Shaping a Minibinder for Odorant Binding Protein OBP4

A protein surface that mixes greasy and charged side chains makes two demands at once. A partner must shield the nonpolar groups from water, yet leave each charged group either solvated or paired. The site considered here, on odorant binding protein OBP4 from Holotrichia, poses this problem: methionines and isoleucines lie among threonines, lysines and arginine.

The target sequence is: MTMFLYFLIVNIFLVETTQGAMTNAQIEATQRMIRRTCKSKMKITSDDELDGMLNGKWDNLSPATLCYLHCCVKMIKMVTGDGHVDYDSNVKQINNLPEPKRHPLTDSLNNCKDAGKSLTDKCEIAHEICKCFYFSNPGAYIIP

The starting design, a minibinder of 66 residues, is: SPFSISRSESLPQLMERLPDLAQDYEDNLEELEKYDPNDPAAQAKFAKLEADFDEMMELFEQALNQ

Predicted complex (target, then binder):
């Protein structure tokens, strides 16, 4: 695993300086770093709920999983300090992605910009944001 | 910290250090996995790791935007 992540990171930086957008390998490496970091921060030892979300299971998630989602969206810079969608920051992050992802995620952002707006708990807001992005376009969903 | 990316460093110089930066990030994560996340020491380490991630992504974004 360590050597695999090392290899991916090295190849990403060497190739990426000539392309102007992230490659799929760069996205995957970034996703693995975020997932491992946020799992550790929230003391999540099972991938069951995390993998369940990627397969459409968004109900009855533990509080730790909701806070995992907040950790992820914070690291990706999708949210402001109060945990709500940061529209301009999302536009910037999406513009770094390869073209197959840009249009679908821009649509998801416009559909989901007000997700969780009535809530104040950052972990519950993150749940509403990520759930909205997932069901807006499961194939373009990038939160690990 | 090897993730403390200075603006005085050229991009080729950073790219030559990238293997060590990635290994240092991985080593920090392995250490954090051993701590209680509610321990103040663990909280400080997570904050540092998150800041290092932000610096890596900022340099990455600069390279993409030309």
């Amino acid at each position: 695993m360590t050597m695999f992540l090392y290899f991916l990171i090295v190849n990403i930086f060497l190739v990426e300086t000539t392309q102007g957008a992230m490659t799929n390998a760069q996205i995957e490496a970034t996703q693995r770093m975020i997932r491992r970091t946020c799992k550790s921060k929230m003391k999540i030892t099972s991938d069951d709920e995390l993998d369940g979300m990627l397969n459409g299971k968004w109900d009855n998630l533990s509080p730790a999983t909701l806070c995992y989602l907040h950790c992820c969206v914070k690291m990706i810079k999708m949210v402001t300090g109060d945990g709500h969608v940061d529209y301009d920051s999302n536009v910037k992050q999406i513009n770094n992605l390869p073209e197959p992802k840009r249009h679908p995620l821009t649509d998801s952002l416009n559909n989901c910009k007000d997700a969780g707006k009535s809530l104040t708990d950052k972990c519950e807001i993150a749940h509403e944001i990520c759930k909205c992005f997932y069901f807006s376009n499961p194939g373009a969903y990038i939160i690990p | 910290s090897p993730f403390s990316i200075s603006r005085s460093e050229s991009l080729p110089q950073l790219m030559e250090r990238l293997p060590d930066l990635a290994q240092d990030y991985e080593d920090n994560l392995e250490e954090l996995e051993k701590y209680d996340p509610n321990d103040p020491a663990a909280q400080a380490k997570f904050a540092k790791l998150e800041a290092d991630f932000d610096e890596m992504m900022e340099l990455f974004e600069q390279a993409l935007n030309q």

All structures and binding effects described here are predicted by computation, and none has been measured.

The binder presents two helices joined by a loop. Its first helix runs past target M33, R36 and T37, the loop lies by target K43, and the second helix reaches from target K41 toward G20 and A21. Some binder residues also rest on a hydrophobic stretch near the target's N terminus. Each mutant carries one edit and is compared with the working design, the best sequence so far, which it replaces only if it scores higher.

We begin in the binder's second helix with D to N at position 54, where the aspartate only grazes target K77. The edit is predicted to be neutral and is not kept. N54 brushes target M75 and K77 without engaging either firmly. The charge here apparently contributes little, as one might expect of a side chain so loosely associated with the lysine.

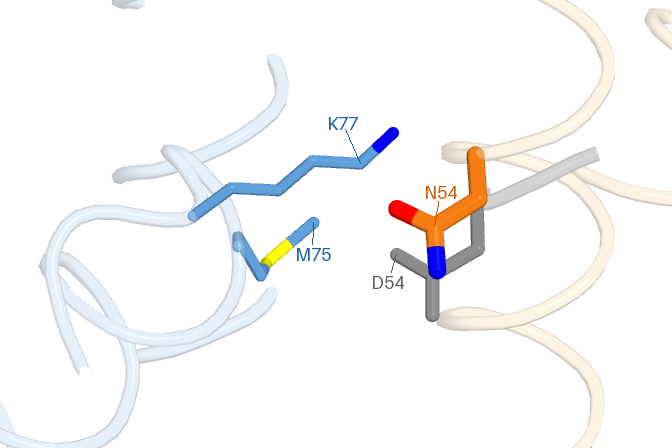
D to N at binder position 54 beside target M75 and K77, with the old side chain in gray, the new one in orange and target residues in blue. Only one of the repeated predictions is pictured each time, with dashes for its possible hydrogen bonds; only those that persist from model to model count as bonds in the text.

In the first helix, binder L29 lies against target R36 and T37. Changing L to D at position 29 gives a mutant that underperforms in silico. D29 forms a salt bridge with R36, and binder Y25 gains a hydrogen bond to the backbone of target M33. However, the leucine's packing is gone, as is the salt bridge from binder E26 to R36. The arginine has in effect changed partners, which probably cannot repay the lost nonpolar contact.

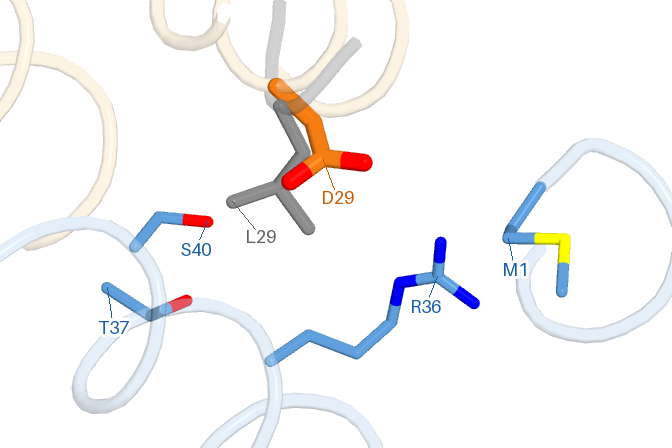
L to D at binder position 29, with target R36, T37 and S40.

The next edit is F to N at position 46, in the second helix, where the ring rests on target K41. Predicted binding is weaker, and the mutant has no reliable modelled pose. Lysine carries four methylene groups beneath its charge, and a phenyl ring can plausibly cover these in a way that a small, polar amide cannot.

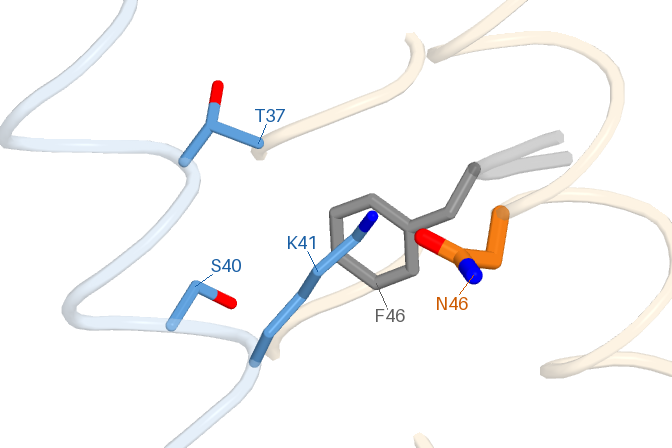
F to N at binder position 46, with target T37, S40 and K41.

One helical turn along, binder E50 forms a salt bridge with the same lysine. With E to S at position 50, the mutant scores far below the working design. Again no placement on the target can be trusted. Serine has neither the charge nor the reach of glutamate, so the likely cost is the ion pair with target K41.

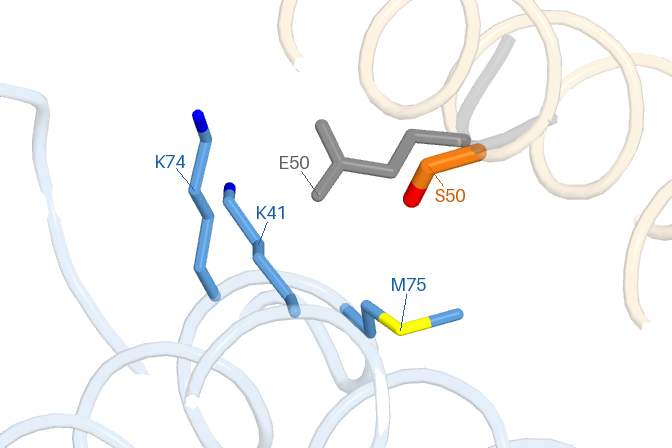
E to S at binder position 50, with the mutant overlaid on the earlier pose near target K41, K74 and M75.

Consider now A to T at position 22, in the first helix, where the alanine contacts target I9. This edit is predicted to be beneficial, and the mutant becomes the working design. Binder T22 makes only a glancing contact with target M33. Elsewhere, binder M57 comes to rest on target M22, while binder M15 loses target L14. The threonine's own contact hardly explains the gain, which may instead reflect a readjustment of the wider interface.

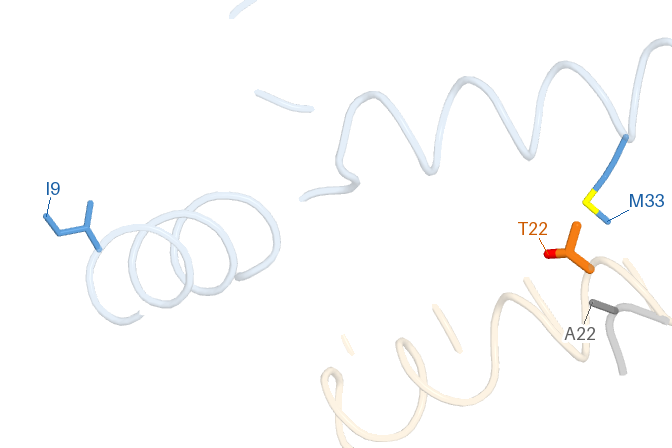
A to T at binder position 22, with target I9 and M33.

Binder E33, also in the first helix, pairs with target R36 and lies against target S40. The edit E to L at position 33 is predicted to weaken binding greatly. The mutant finds no dependable pose. Leucine is close to glutamate in size but can neither balance the arginine's charge nor accept its hydrogen bonds, which suggests that the carboxylate is what matters.

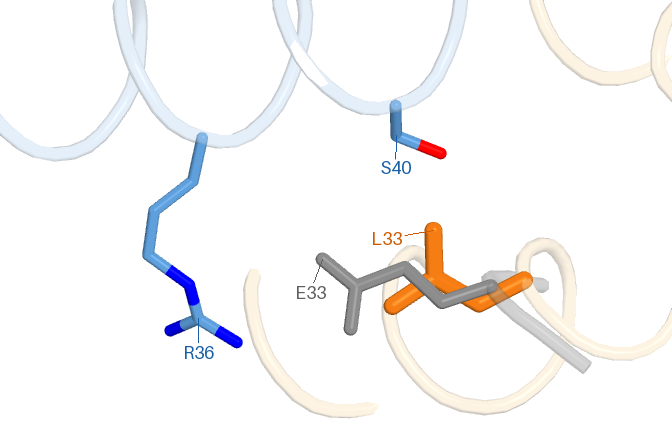
E to L at binder position 33, with target R36 and S40.

Earlier in that helix, binder M15 now makes only marginal contact with target Q26. The mutant with M to Q at position 15 outperforms the working design in silico and takes its place, carrying T22 with it. Q15 settles against target Q26. An amide of about methionine's length may simply be a better neighbor for this polar residue, although no hydrogen bond between them is evident.

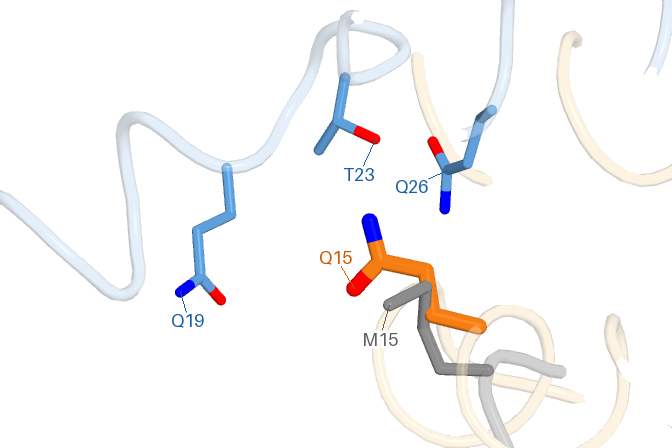
M to Q at binder position 15, with target Q19, T23 and Q26.

Near the end of the second helix, binder L64 sits against target G20, A21 and N96. Substituting L to M at position 64 leaves predicted binding essentially unchanged, so leucine stays. Methionine keeps all three neighbors and adds target M22, and binder D54 gains a salt bridge to target K77. A richer set of contacts need not make a better design, and either nonpolar side chain seems adequate here.

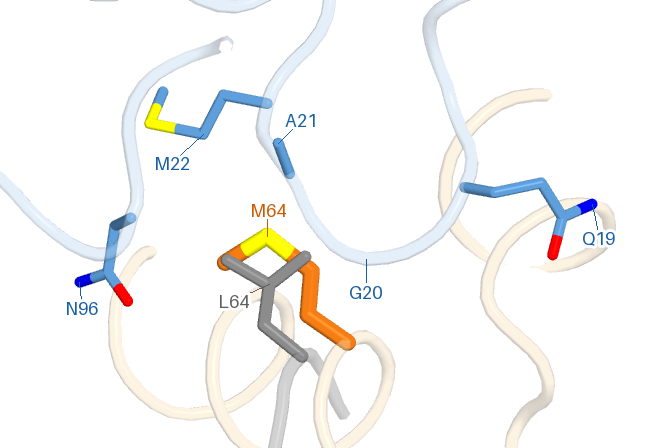
L to M at binder position 64, with target G20, A21, M22 and N96.

Binder E30, in the first helix, is only just within reach of target R36. The edit E to W at position 30 is predicted to be deleterious. The tryptophan is no more engaged with R36 than the glutamate is, and binder E61 loses its contact with target K92. Local contacts offer no clear explanation, though giving up a negative charge near an arginine for a large ring with little to cover may be unfavorable.

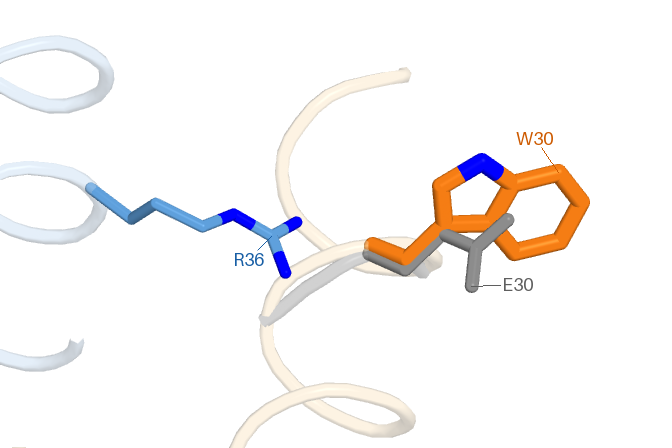
E to W at binder position 30, with target R36.

Binder Y25 does two jobs in the first helix, packing against target M33 and hydrogen bonding to target T37. After Y to R at position 25, predicted binding is much weaker. No convincing pose emerges. Arginine can donate hydrogen bonds, but it is presumably a poor substitute for an aromatic ring against methionine, and it would bring a positive charge close to target R36.

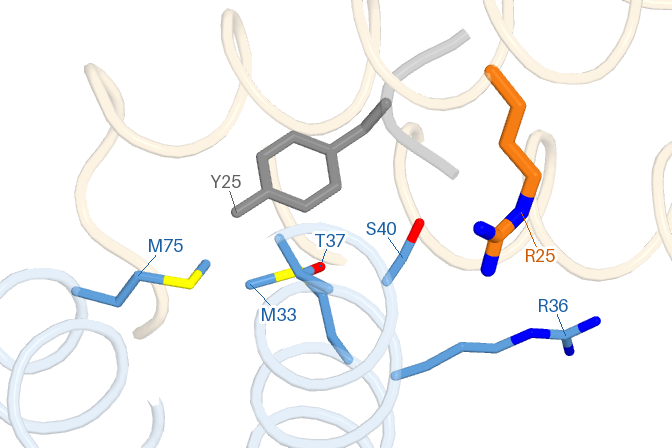
Y to R at binder position 25, with target M33, R36 and T37.

In the second helix, binder F53 occupies a largely nonpolar patch formed by target T30, M33, I34 and M75. The mutant with F to W at position 53 scores below the working design. W53 retains these neighbors and hydrogen bonds to the backbone of M75, but the binder shifts. Binder E50 gains a salt bridge to target K74, and binder F60 and L64 meet target M22, while binder M57 leaves it. In the binder's loop, D36 loses its salt bridge to target K43 and P37 loses target K41. The larger ring seems to fit only by displacing contacts elsewhere.

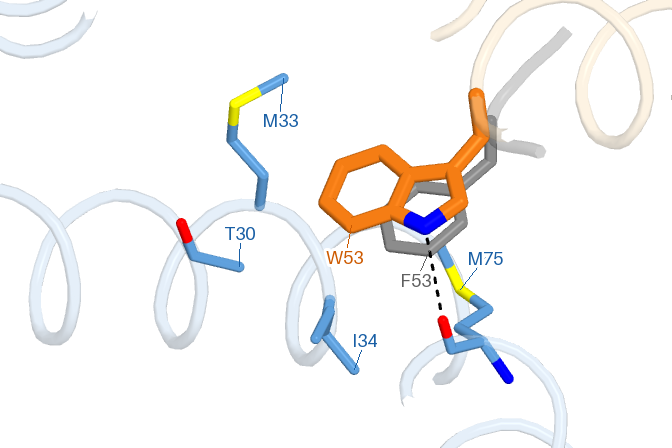
F to W at binder position 53, with target T30, M33, I34 and M75.

Within that loop, binder P37 nestles against target K41 and K43. Introducing P to R at position 37 yields a mutant that underperforms by a wide margin in silico. R37 contacts K43 but not K41, and the salt bridge from binder D36 to K43 breaks. A new hydrogen bond from binder E33 to target S40 does not compensate. Proline probably holds the loop in shape, whereas arginine loosens it and sets a positive charge beside two lysines.

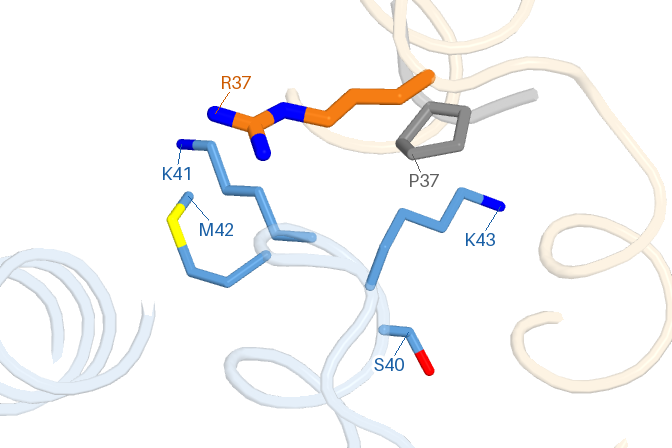
P to R at binder position 37, with target S40, K41 and K43.

Toward the start of the first helix, binder L11 skims target Q19. The edit L to D at position 11 is predicted to weaken binding. The aspartate has no persistent partner on the target, and the pose moves. Binder L64 gains target M22, but binder D36, P37 and F53 lose target K43, K41 and M33, respectively. Such distant effects suggest that the leucine helps to position the binder, perhaps by supporting its own structure.

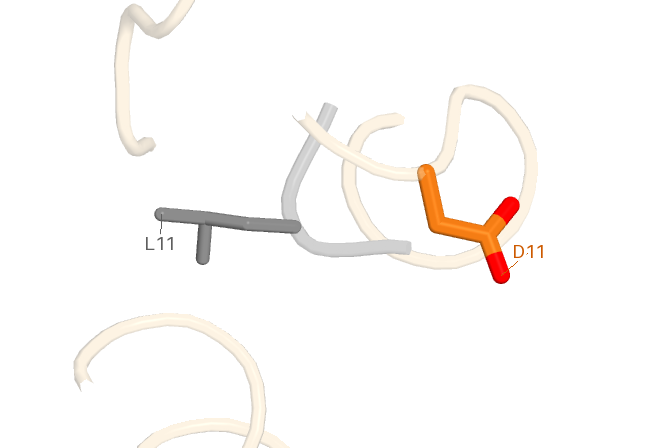
L to D at binder position 11, with the old binder overlaid on the new pose and no target residue near enough to be drawn.

We return to the phenylalanine that contacts target T30, M33, I34 and M75, this time with F to H at position 53. The edit is predicted to be strongly deleterious. H53 keeps three of these neighbors but loses M33, while binder E50 picks up target M75 and a salt bridge to target K74. Histidine is smaller and more polar than phenylalanine, and tryptophan is larger. Taken together, the two mutants suggest that this patch selects for both size and hydrophobicity.

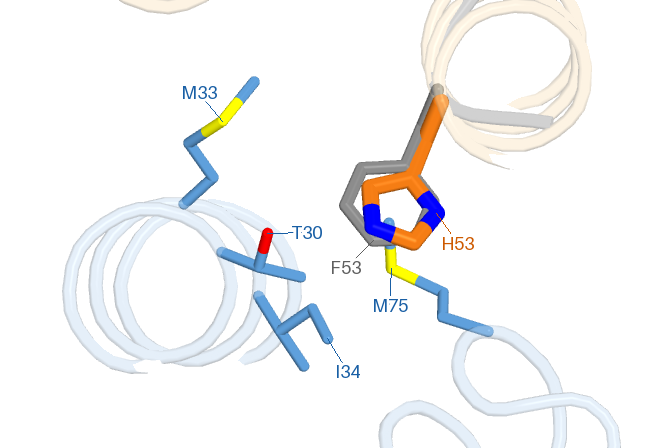
F to H at binder position 53, with target T30, M33, I34 and M75.

Another mutant replaces the leucine that skims target Q19, through L to P at position 11. It scores below the working design. The proline does lie against target T18, but binder E61 loses target K92. Both proline and aspartate favor a helix less than leucine does, and both offer less nonpolar surface, so a structural role for L11 would fit the two results. The direct contacts alone explain neither.

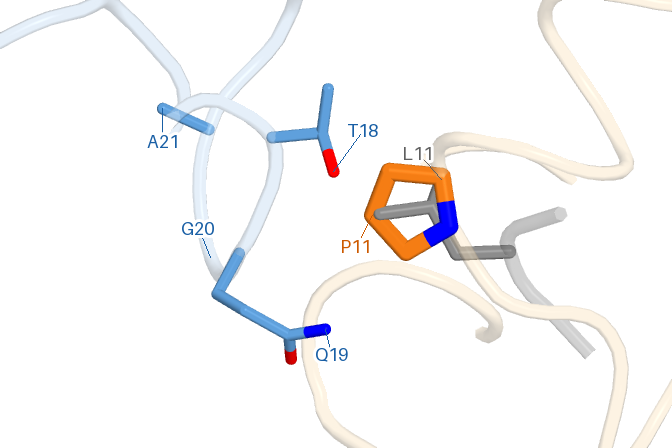
L to P at binder position 11, with target T18, Q19 and G20.

Back in the loop, binder N38 makes only slight contact with target K43. With N to D at position 38, predicted binding is stronger, and this mutant becomes the working design. D38 forms a salt bridge with K43, which binder D36 also engages. The edit adds a charge with almost no change in shape, so it likely secures the lysine without disturbing the loop. At position 54, by contrast, the choice between these same two residues makes no appreciable predicted difference.

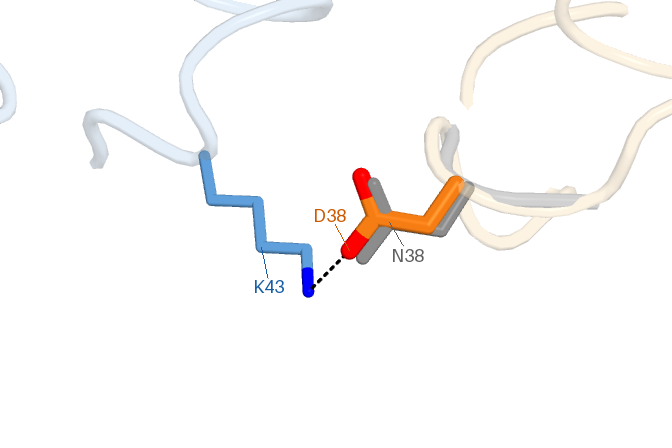
N to D at binder position 38, with target K43.

That aspartate, paired with target K43, is itself changed by D to W at position 38. The mutant scores far below the working design. W38 has no lasting contact with the target, and binder D36 and P37 lose their holds on target K43 and K41, respectively. Binder E50 gains a salt bridge to target K74, as it does in both mutants at position 53, again with no net predicted benefit. A small acid appears to suit this position best, with a bulky ring unsettling its neighbors as well.

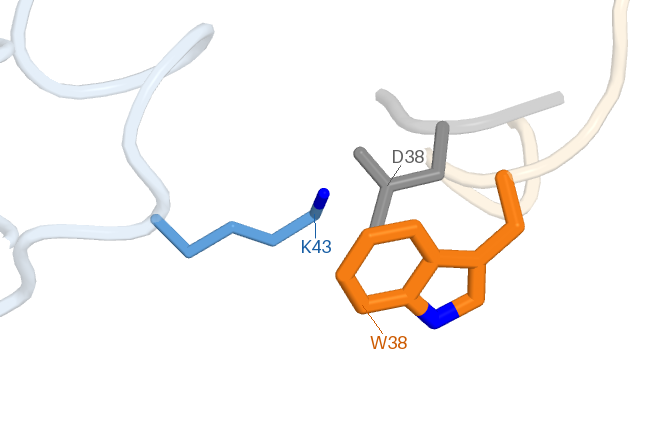
D to W at binder position 38, with target K43.

The edit L to M at position 64 is tried again, now with D38 present and the leucine still against target G20, A21 and N96. It is once more predicted to be neutral and is not kept. Methionine again adds target M22 to those contacts, supporting the view that this position tolerates either side chain.

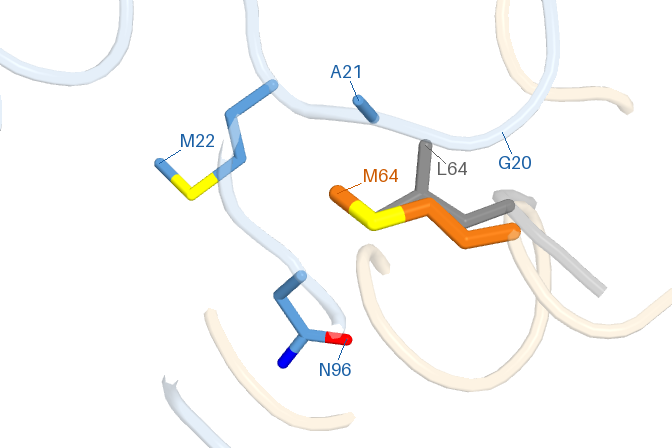
L to M at binder position 64 in the design carrying D38, with target G20, A21, M22 and N96.

The best design overall combines A to T at position 22, M to Q at position 15 and N to D at position 38. It far outperforms the starting design in silico, and its interface is modelled with confidence. The initial contacts with target residues T2 through L14 are no longer present.

Its sequence is: SPFSISRSESLPQLQERLPDLTQDYEDNLEELEKYDPDDPAAQAKFAKLEADFDEMMELFEQALNQ

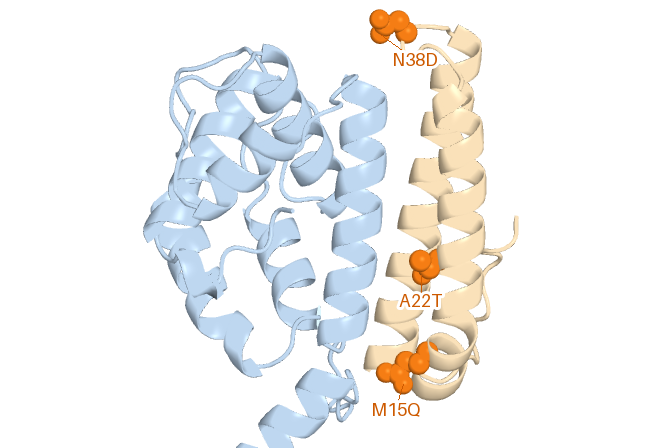
The final complex, with the target in pale blue, the binder in pale orange and the side chains that differ from the start as orange spheres.

What, then, does this target want? The predictions favor a nonpolar center, with binder F53 against target T30, M33, I34 and M75, Y25 bridging target M33 and T37, and L29 over target R36 and T37. Around this center they favor acids that reach the target's basic residues: E33 for R36, E50 for K41, and D36 and D38 for K43. Binder F46 and P37 complement these acids by lying against the lysines.

Toward the other end, the predictions favor glutamine at binder position 15, threonine at 22 and leucine at 11, and accept leucine or methionine at 64. Binder M56, M57, F60 and E61 also contact the target, but their preferences are untested. The changes to avoid, according to these predictions, are removing a paired acid, placing positive charge near the target's basic residues, making packing residues more polar, and introducing tryptophan at position 30, 38 or 53. A new contact is most promising when it leaves the existing ones in place.